An isoleucine juts from a helix of our target, with other oily side chains beside it and charged ones farther out. The target is the BAG domain of BAG family molecular chaperone regulator 1B from Schizosaccharomyces pombe, and its partner is a 69-residue minibinder. Every structure and binding effect here is computed, not measured.

Target sequence: IEAYIDELQQDLVPKIEAFCQSSPASAQDVQDLHTRLSETLLARMIKLDAVNVEDDPEARLKRKEAIRLSQQYLSKLDSTK

Starting binder: SPLSEERKRQIRRIVKLVAARFFKMYRPRGESEEGLFKRAEALLSEFAPPEERDFWEPLLRRELAELFA

Folding the sequences together gives this model.
């Protein structure tokens, strides 16, 4: 779970932030990139949500926080496009 | 083999999440209900084994129908 969170923050989050700062050539390109980033983030959230944490309360809390963080970035994508 | 109750809860949660997000993302672009189903189906098929499809497919269709209602 922690490796998953680190990969999300080190790889996907910089791409999201770069998208928010960019000036794309067309509205269609903006929408396509927003869609790709959102789907990628959603796919990782689904995979994370399916991780079995029944026997590990610390892992359960980390999963919950990672899902919350991912939802915040989905909202950031929606507000910036 | 039947799904555990925990797996069923996970699938219900995931189906609701995907349907709601894809509706928000694609409905403003003019995507149809069937188009959203196909997109969500592709995503769920990547993360759920094929034998679970009979359980989540009706749930996905129900969620999308409610959103478009």
């Amino acid at each position: 779970i922690e490796a998953y969170i680190d990969e999300l923050q080190q790889d996907l989050v910089p791409k999201i932030e770069a998208f928010c700062q960019s000036s794309p050539a067309s509205a269609q390109d903006v929408q396509d990139l927003h869609t790709r980033l959102s789907e990628t983030l959603l796919a990782r959230m689904i995979k994370l949500d399916a991780v079995n944490v029944e026997d590990d309360p610390e892992a359960r809390l980390k999963r919950k926080e990672a899902i919350r963080l991912s939802q915040q970035y989905l909202s950031k994508l929606d507000s910036t496009k | 083999s039947p799904l555990s109750e925990e797996r069923k809860r996970q699938i219900r949660r995931i189906v609701k999440l995907v349907a709601a997000r894809f509706f928000k993302m694609y409905r403003p672009r003019g995507e149809s209900e069937e188009g959203l189903f196909k997109r969500a189906e592709a995503l769920l098929s990547e993360f759920a084994p094929p034998e679970e499809r009979d359980f989540w497919e009706p749930l996905l269709r129900r969620e999308l129908a409610e959103l478009f209602a």

Each design is compared with the parent, the best design so far. Mutated residues belong to the binder, and the residues they contact belong to the target.

Problem: The starting binder has no reliable placement on the target. What happens with Arg13 to Lys, Val18 to Met and Met25 to Asn, all in helix 1?

Solution: Predicted affinity decreases. This design cannot be placed reliably either, so no contact explains why.

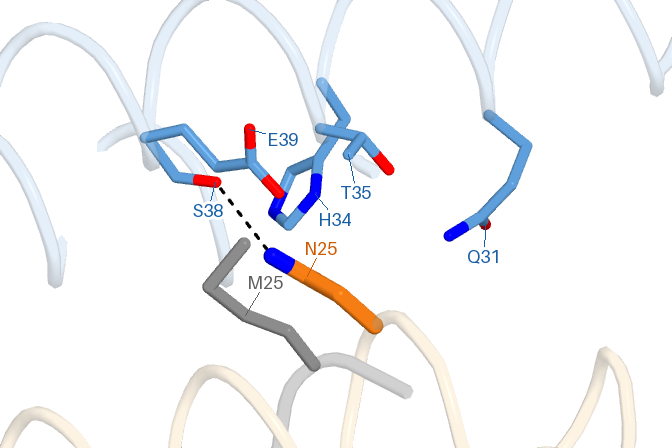
Met25 to Asn near target His34, Ser38 and Glu39, with the old side chain gray, the new one orange and target residues blue. Each close-up shows one of several predicted models, with close polar atoms joined by dashes; the text goes by what most predictions agree on, which may be fewer bonds.

Problem: How do Gln10 to Val, Leu17 to Ile and Phe22 to Trp fare in the same helix?

Solution: The calculation disfavors them, and the binding geometry stays uncertain.

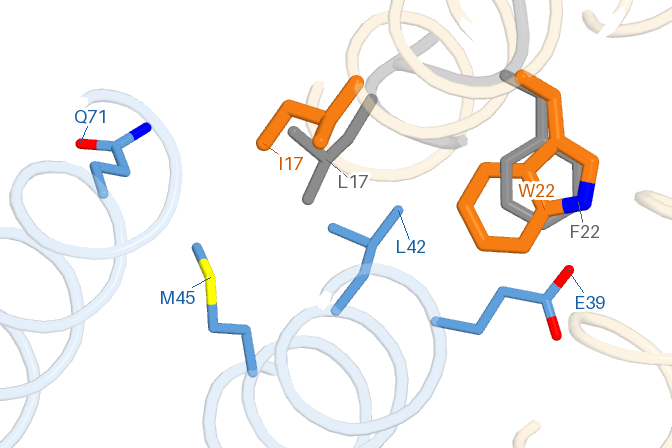
Phe22 to Trp and Leu17 to Ile, with target Glu39, Leu42 and Met45.

Problem: What about Glu6 to Asn, Leu17 to Ile, Val18 to Trp and Arg21 to Asn?

Solution: This design is inferior by the score, again without dependable contacts to interpret.

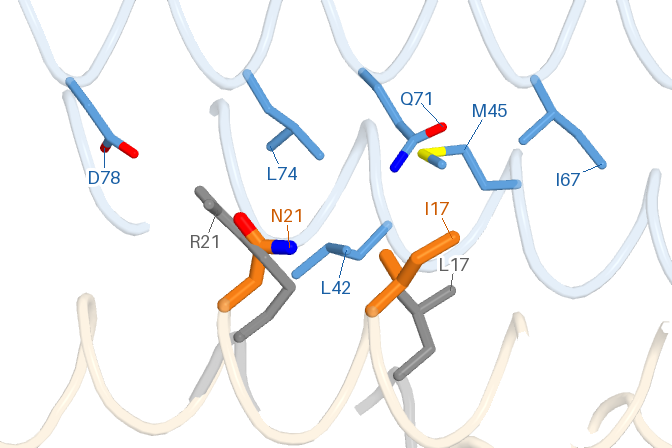
Arg21 to Asn and Leu17 to Ile, with target Leu42, Met45 and Asp78.

Problem: What comes of Phe22 to Ile and Lys24 to Tyr, plus Arg39 to Asn in helix 2?

Solution: Predicted affinity decreases, and the placement remains unresolved.

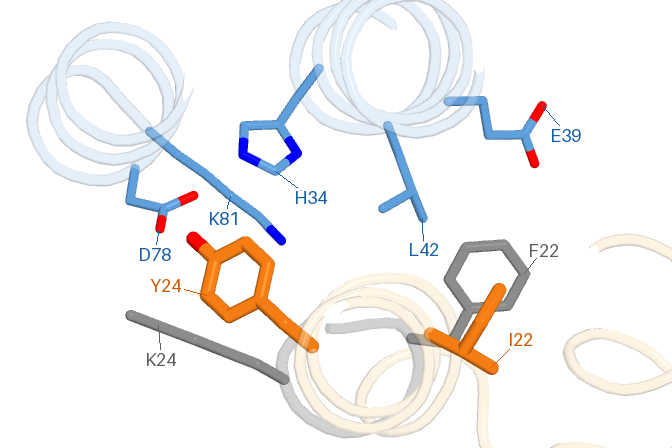
Lys24 to Tyr and Phe22 to Ile, with target Glu39, Leu42 and Asp78.

Problem: How do Arg13 to His, Phe22 to Arg and, in helix 2, Phe47 to Trp compare?

Solution: They are slightly disfavored, with no trustworthy structure to suggest a cause.

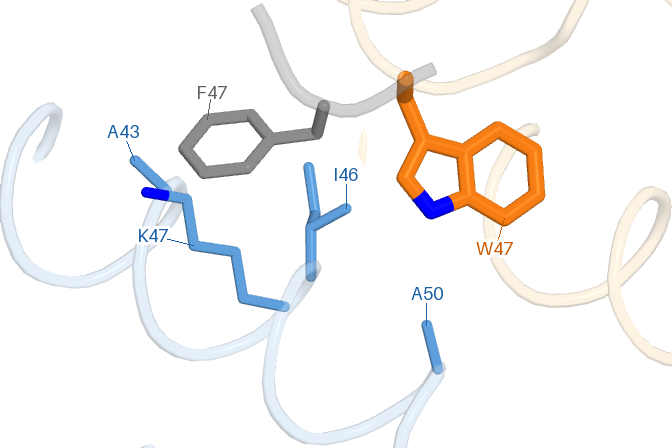
Phe47 to Trp, with target Ala43, Ile46 and Lys47.

Problem: What happens with Leu17 to Trp and Lys24 to His in helix 1, and Leu43 to Met in helix 2?

Solution: Predicted affinity increases greatly, and this design becomes the parent, now with a defined placement. Trp17 rests against target Met45, Asp49 and Ile67, His24 hydrogen-bonds to Asp78, and Met43 meets Leu42 and Ile46. Covering this hydrophobic patch from both helices may settle the binder, though no single mutation can take the credit.

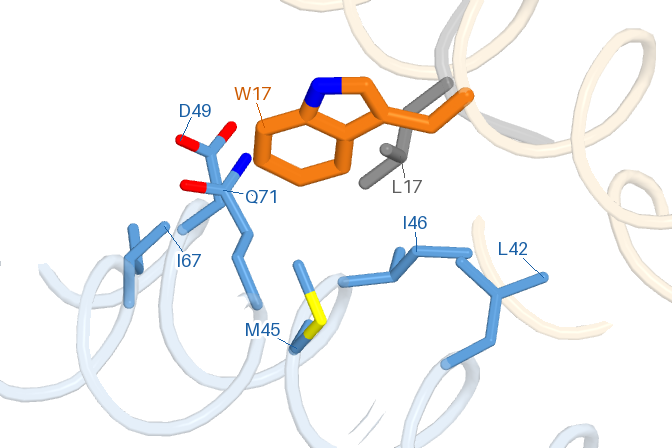
Leu17 to Trp, with target Met45, Asp49 and Ile67.

Problem: Binder Ile14 touches Ile46, while Arg21 lies against Leu42 and Leu74 and pairs with Asp78. What follows from Ile14 to Met and Arg21 to His, with the reversals Trp17 to Leu and His24 to Lys?

Solution: The design is inferior by the score. Met14 keeps Ile46, and Leu17 touches Leu42 and Met45 but misses Ile67. His21 loses the Asp78 salt bridge, while Lys24 forms its own. Binder Phe22 and Met25 also lose contacts, so looser packing along helix 1 may contribute.

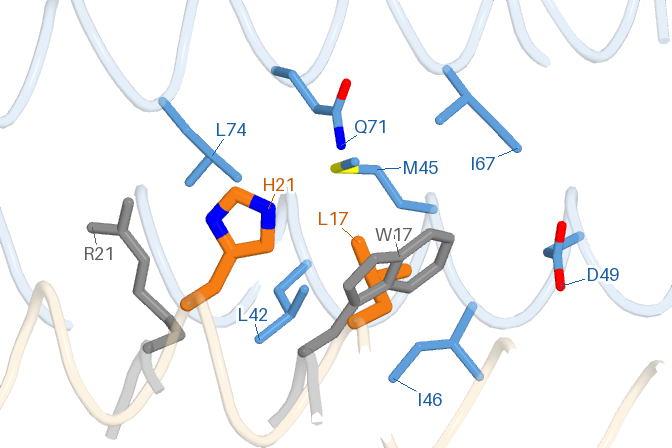
Trp17 to Leu and Arg21 to His, with target Leu42, Met45 and Ile67.

Problem: What if Trp17 to Leu and Arg21 to His come instead with Met43 to Leu, at the position touching target Leu42 and Ile46?

Solution: Predicted affinity is about unchanged, and the parent stays. Leu17 and His21 sit as in the previous design, and Leu43 touches Ala43 and Ile46. Tryptophan is evidently dispensable here: this design differs from the start only by His21 and His24, yet matches the parent.

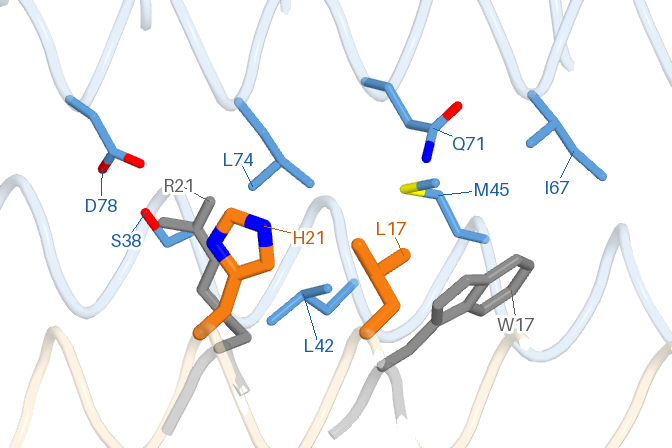
Trp17 to Leu and Arg21 to His, with target Met45, Leu74 and Asp78.

Problem: Binder Gln10 hydrogen-bonds to Asp49, Ile14 and Arg21 sit as before, and Leu36 in helix 2 has no lasting target contact. How do Gln10 to Asp, Ile14 to Met, Arg21 to His and Leu36 to Ile fare?

Solution: The calculation favors them, and all four carry forward. Asp10 forms salt bridges with Arg60 and Arg63, and binder Glu6 also pairs with Arg60. Met14 shifts to Asp49, His21 keeps its packing and hydrogen-bonds to Gln71, and Ile36 stays off the interface. Matching acids to the target's arginines is a plausible source of the gain.

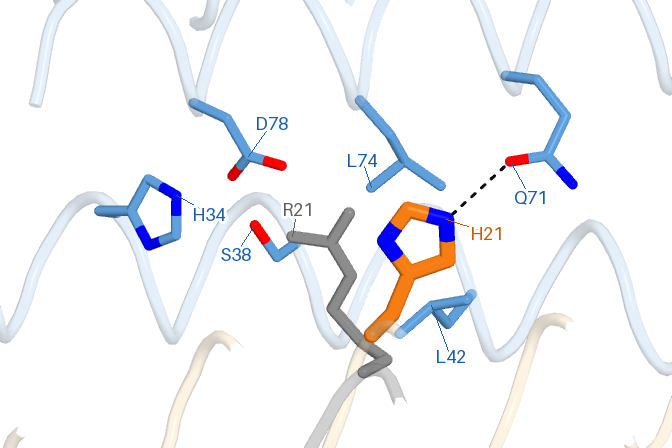
Arg21 to His, with target Leu42, Gln71 and Leu74.

Problem: Asp10 holds those arginines, Met25 lies on Ser38 and Glu39, and Phe47 covers Ala43, Ile46 and Lys47. What do Asp10 to Glu, Met25 to Thr and Phe47 to Val do?

Solution: The design is roughly level by the score and is not kept. Glu10 loses the salt bridges and Thr25 only grazes the target, but Val47 retains the same partners. New contacts, including a salt bridge from binder Arg13 to Asp49, may compensate.

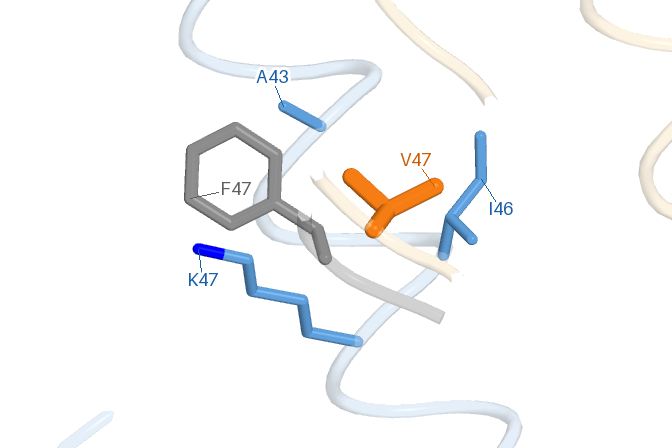
Phe47 to Val, with target Ala43, Ile46 and Lys47.

Problem: Glu6 pairs with Arg60; at the far end of helix 1, past Met25, Arg29 hydrogen-bonds to Gln31 and Thr35. What about Glu6 to Arg, Met25 to Leu and Arg29 to Lys?

Solution: The calculation has no real preference, so the parent stands. Leu25 keeps Ser38, and Lys29 keeps Thr35. Arg6 lies against Arg60 despite their like charges, suggesting that this particular salt bridge is expendable.

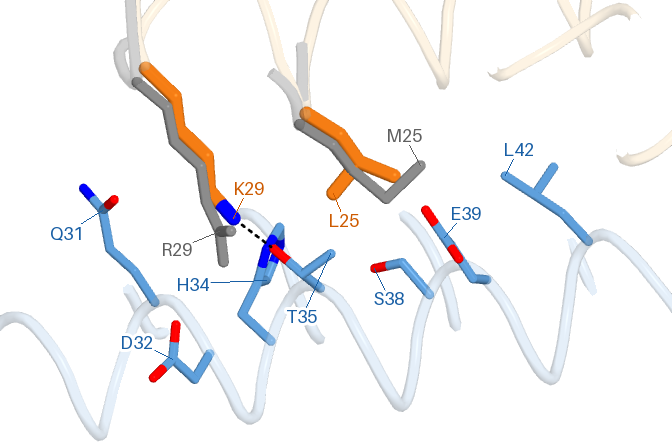
Met25 to Leu and Arg29 to Lys, with target Gln31, Thr35 and Ser38.

Problem: Trp17 now touches Leu42, Met45, Ile46, Ile67 and Gln71, and Leu44 in helix 2 meets Ile46. How do Trp17 to Phe, Arg29 to Lys and Leu44 to Glu compare?

Solution: Predicted affinity decreases. Phe17 gains Leu74 but gives up Ile46 and Ile67, Lys29 holds only Thr35, and binder Asp10 loses Arg60. Glu44 puts a charge against hydrophobic Ile46, which probably carries a cost in shedding water.

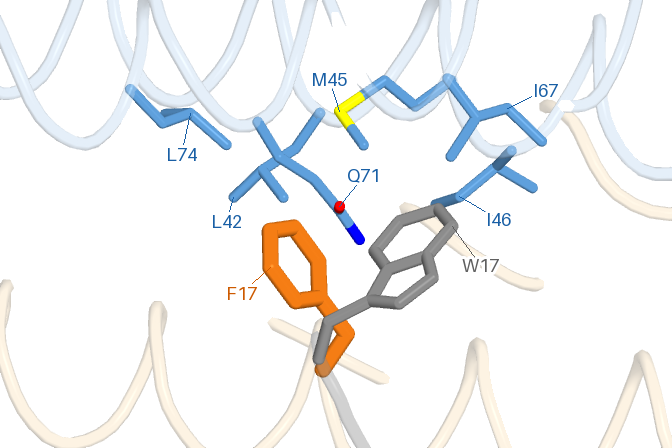
Trp17 to Phe, with target Met45, Ile46, Ile67 and Leu74.

Problem: Met43 spans Glu39, Leu42, Ala43 and Ile46; Leu44 also touches Ile46, and Ala48 in the following loop brushes it. What comes of Met43 to Thr, Leu44 to Met and Ala48 to Phe?

Solution: The design is strongly disfavored and can no longer be placed reliably. A short, polar threonine and a bulky phenylalanine might spoil the fit around target Ile46, but there are no contacts to confirm this.

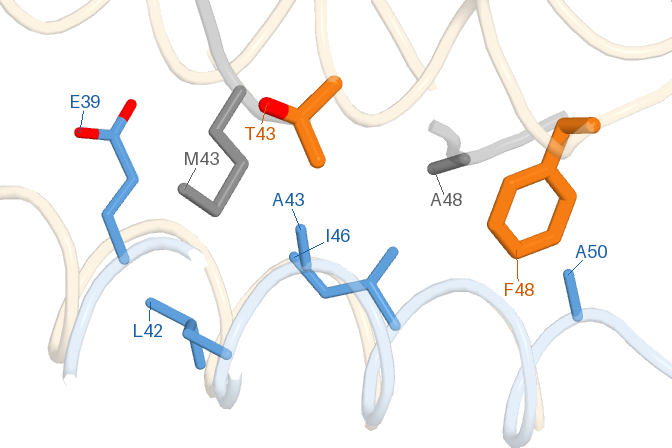
Met43 to Thr and Ala48 to Phe, with target Leu42, Ala43 and Ile46.

Problem: Ser4, in the opening loop, skims Glu54, while His21 contacts Leu42, Gln71 and Leu74. What happens with Ser4 to Tyr, His21 to Asn and Arg29 to Lys?

Solution: The result is inferior by the score. Tyr4 finds no stable partner, and Asn21 retains only Leu42. That thinner contact may outweigh a new salt bridge from Lys29 to Asp32.

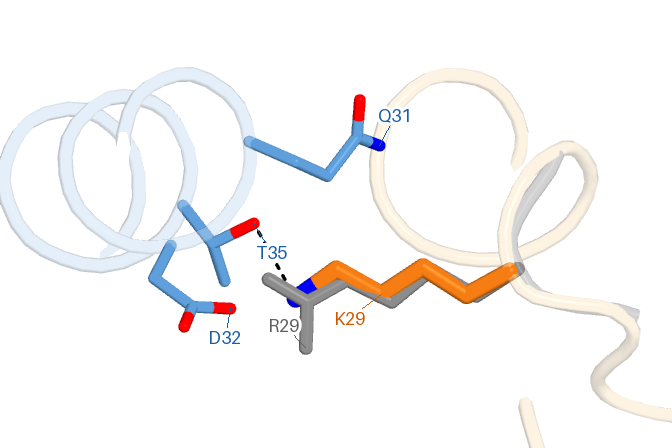
Arg29 to Lys, with target Gln31, Asp32 and Thr35.

Problem: Glu6 pairs with Arg60, His21 bonds to Gln71, and loop residue Pro49 rests on Ala50. How do Glu6 to Tyr, His21 to Leu and Pro49 to Tyr fare?

Solution: Predicted affinity decreases sharply, and the placement becomes uncertain. Losing polar partners along with a loop-stiffening proline could be responsible, though the cause is unresolved.

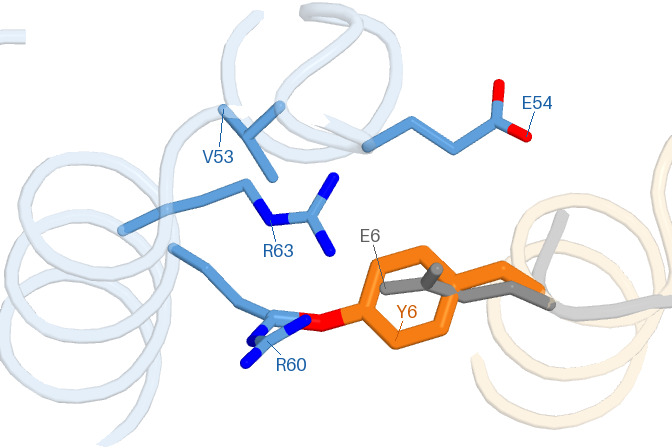
Glu6 to Tyr, with target Glu54, Arg60 and Arg63.

Problem: His24 hydrogen-bonds to Asp78, while Met43 and Phe47 both lie against Ala43 and Ile46. What do His24 to Lys, Met43 to Leu and Phe47 to Asn do?

Solution: This design is superior by the score and becomes the parent. Lys24 forms a salt bridge with Asp78, Leu43 covers Leu42, Ala43 and Ile46, and Asn47 keeps the phenylalanine's partners. The charge pair may help, but Lys24 also formed it in a disfavored design, so context seems to matter.

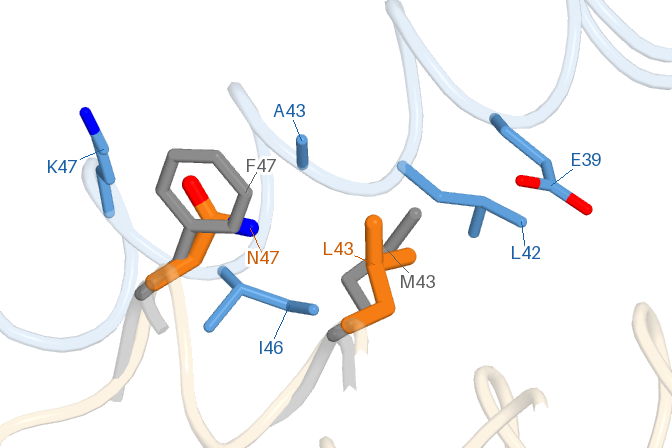
Met43 to Leu and Phe47 to Asn, with target Leu42, Ala43 and Ile46.

Problem: Trp17 and His21 cover the hydrophobic patch, and Tyr26 in helix 1 hydrogen-bonds to Glu39. What about Trp17 to Tyr, His21 to Lys and Tyr26 to His?

Solution: The calculation disfavors the set. His26 keeps its bond, but Tyr17, like phenylalanine earlier, misses Ile46 and Ile67. Lys21 trades Gln71 and Leu74 for a salt bridge with Asp78. Poorer coverage of the patch is a possible reason.

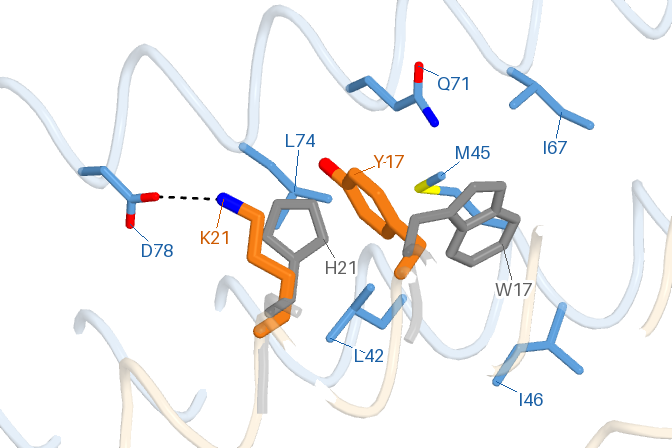
Trp17 to Tyr and His21 to Lys, with target Ile67, Gln71 and Asp78.

Problem: Phe22 touches Glu39 and Leu42, Met25 touches His34 and Ser38, Leu44 meets Ile46, and Pro49 meets Ala50. How do Phe22 to Met, Met25 to His, Leu44 to Phe and Pro49 to Val compare?

Solution: Predicted affinity decreases. His25 hydrogen-bonds to His34 and Phe44 keeps Ile46, but Met22 loses Glu39, His25 loses Ser38, and Val49 hardly reaches Ala50. Small packing losses may add up.

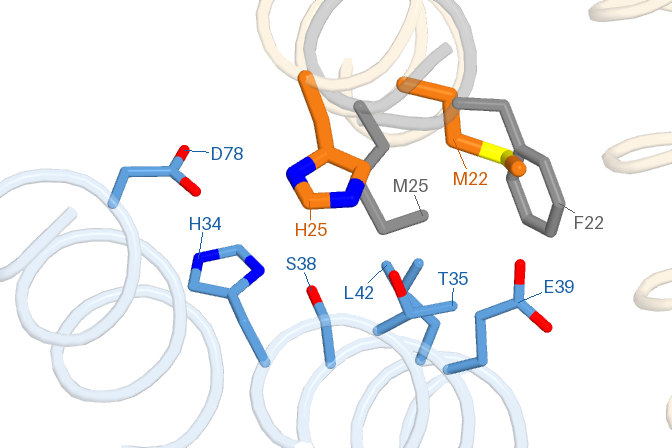
Met25 to His and Phe22 to Met, with target His34, Ser38 and Glu39.

Problem: Asp10 pairs with Arg60 and Arg63, Met25 rests on His34 and Ser38, and Arg29 bonds to Gln31 and Thr35. What follows from Asp10 to Tyr, Met25 to Thr and Arg29 to Thr?

Solution: The design is far inferior by the score. Tyr10 only grazes the arginines, Thr25 offers just a backbone hydrogen bond to Gln31, and Thr29 has no steady partner. An earlier design tolerated Thr25 and the loss of Asp10's bridges, which points toward the tyrosine, the short residue 29, or loosening both ends of helix 1 together.

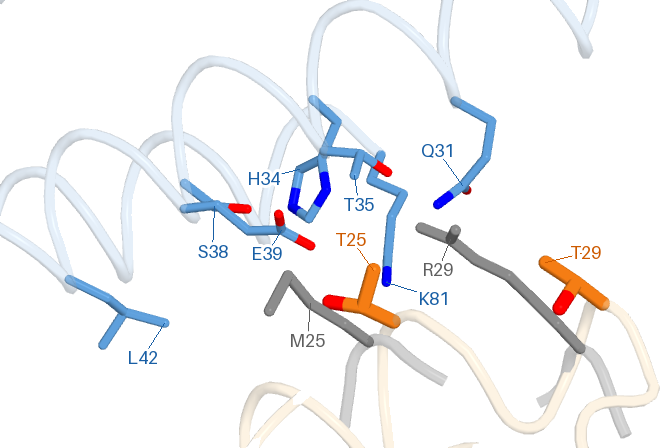
Met25 to Thr and Arg29 to Thr, with target Gln31, His34 and Thr35.

The best design overall is the parent made by His24 to Lys, Met43 to Leu and Phe47 to Asn. It differs from the start at Asp10, Met14, Trp17, His21, Ile36 and Asn47. The calculation strongly favors it over the start, with moderate confidence in the modelled interface.

Final binder: SPLSEERKRDIRRMVKWVAAHFFKMYRPRGESEEGIFKRAEALLSENAPPEERDFWEPLLRRELAELFA

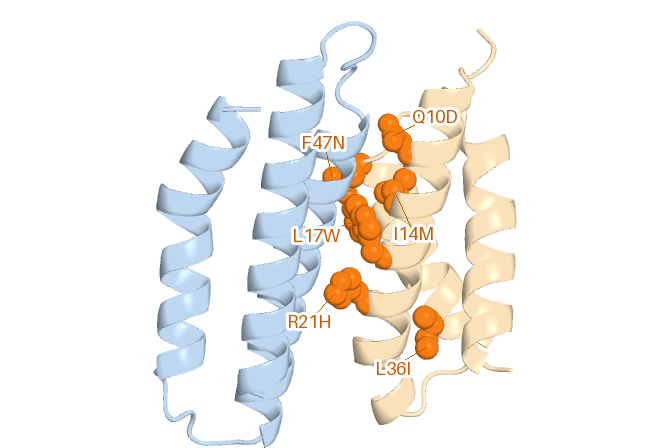
The final complex, with the target pale blue, the binder pale orange and side chains that differ from the start as orange spheres.

The predictions favor a binder that covers target Leu42, Met45, Ile46 and Ile67. On helix 1, Trp17 spans that patch; leucine can serve in one setting, while designs with phenylalanine or tyrosine fall behind. Binder His21 combines packing with a hydrogen bond to Gln71, and Phe22 adds cover over Leu42. Helix 2 supports them with leucine or methionine at 43 and leucine at 44, while position 47 accepts varied side chains.

Around this center, the predictions favor polar complements: aspartate at binder position 10 for target Arg60 and Arg63, lysine or histidine at 24 for Asp78, and a long hydrogen-bond donor at 29 for Gln31 and Thr35. They disfavor designs that put an acid at 44, shorten 29 or 43 to threonine, or crowd the loop at 48 and 49 with aromatic rings. Because the mutations come in groups, each of these preferences remains an inference.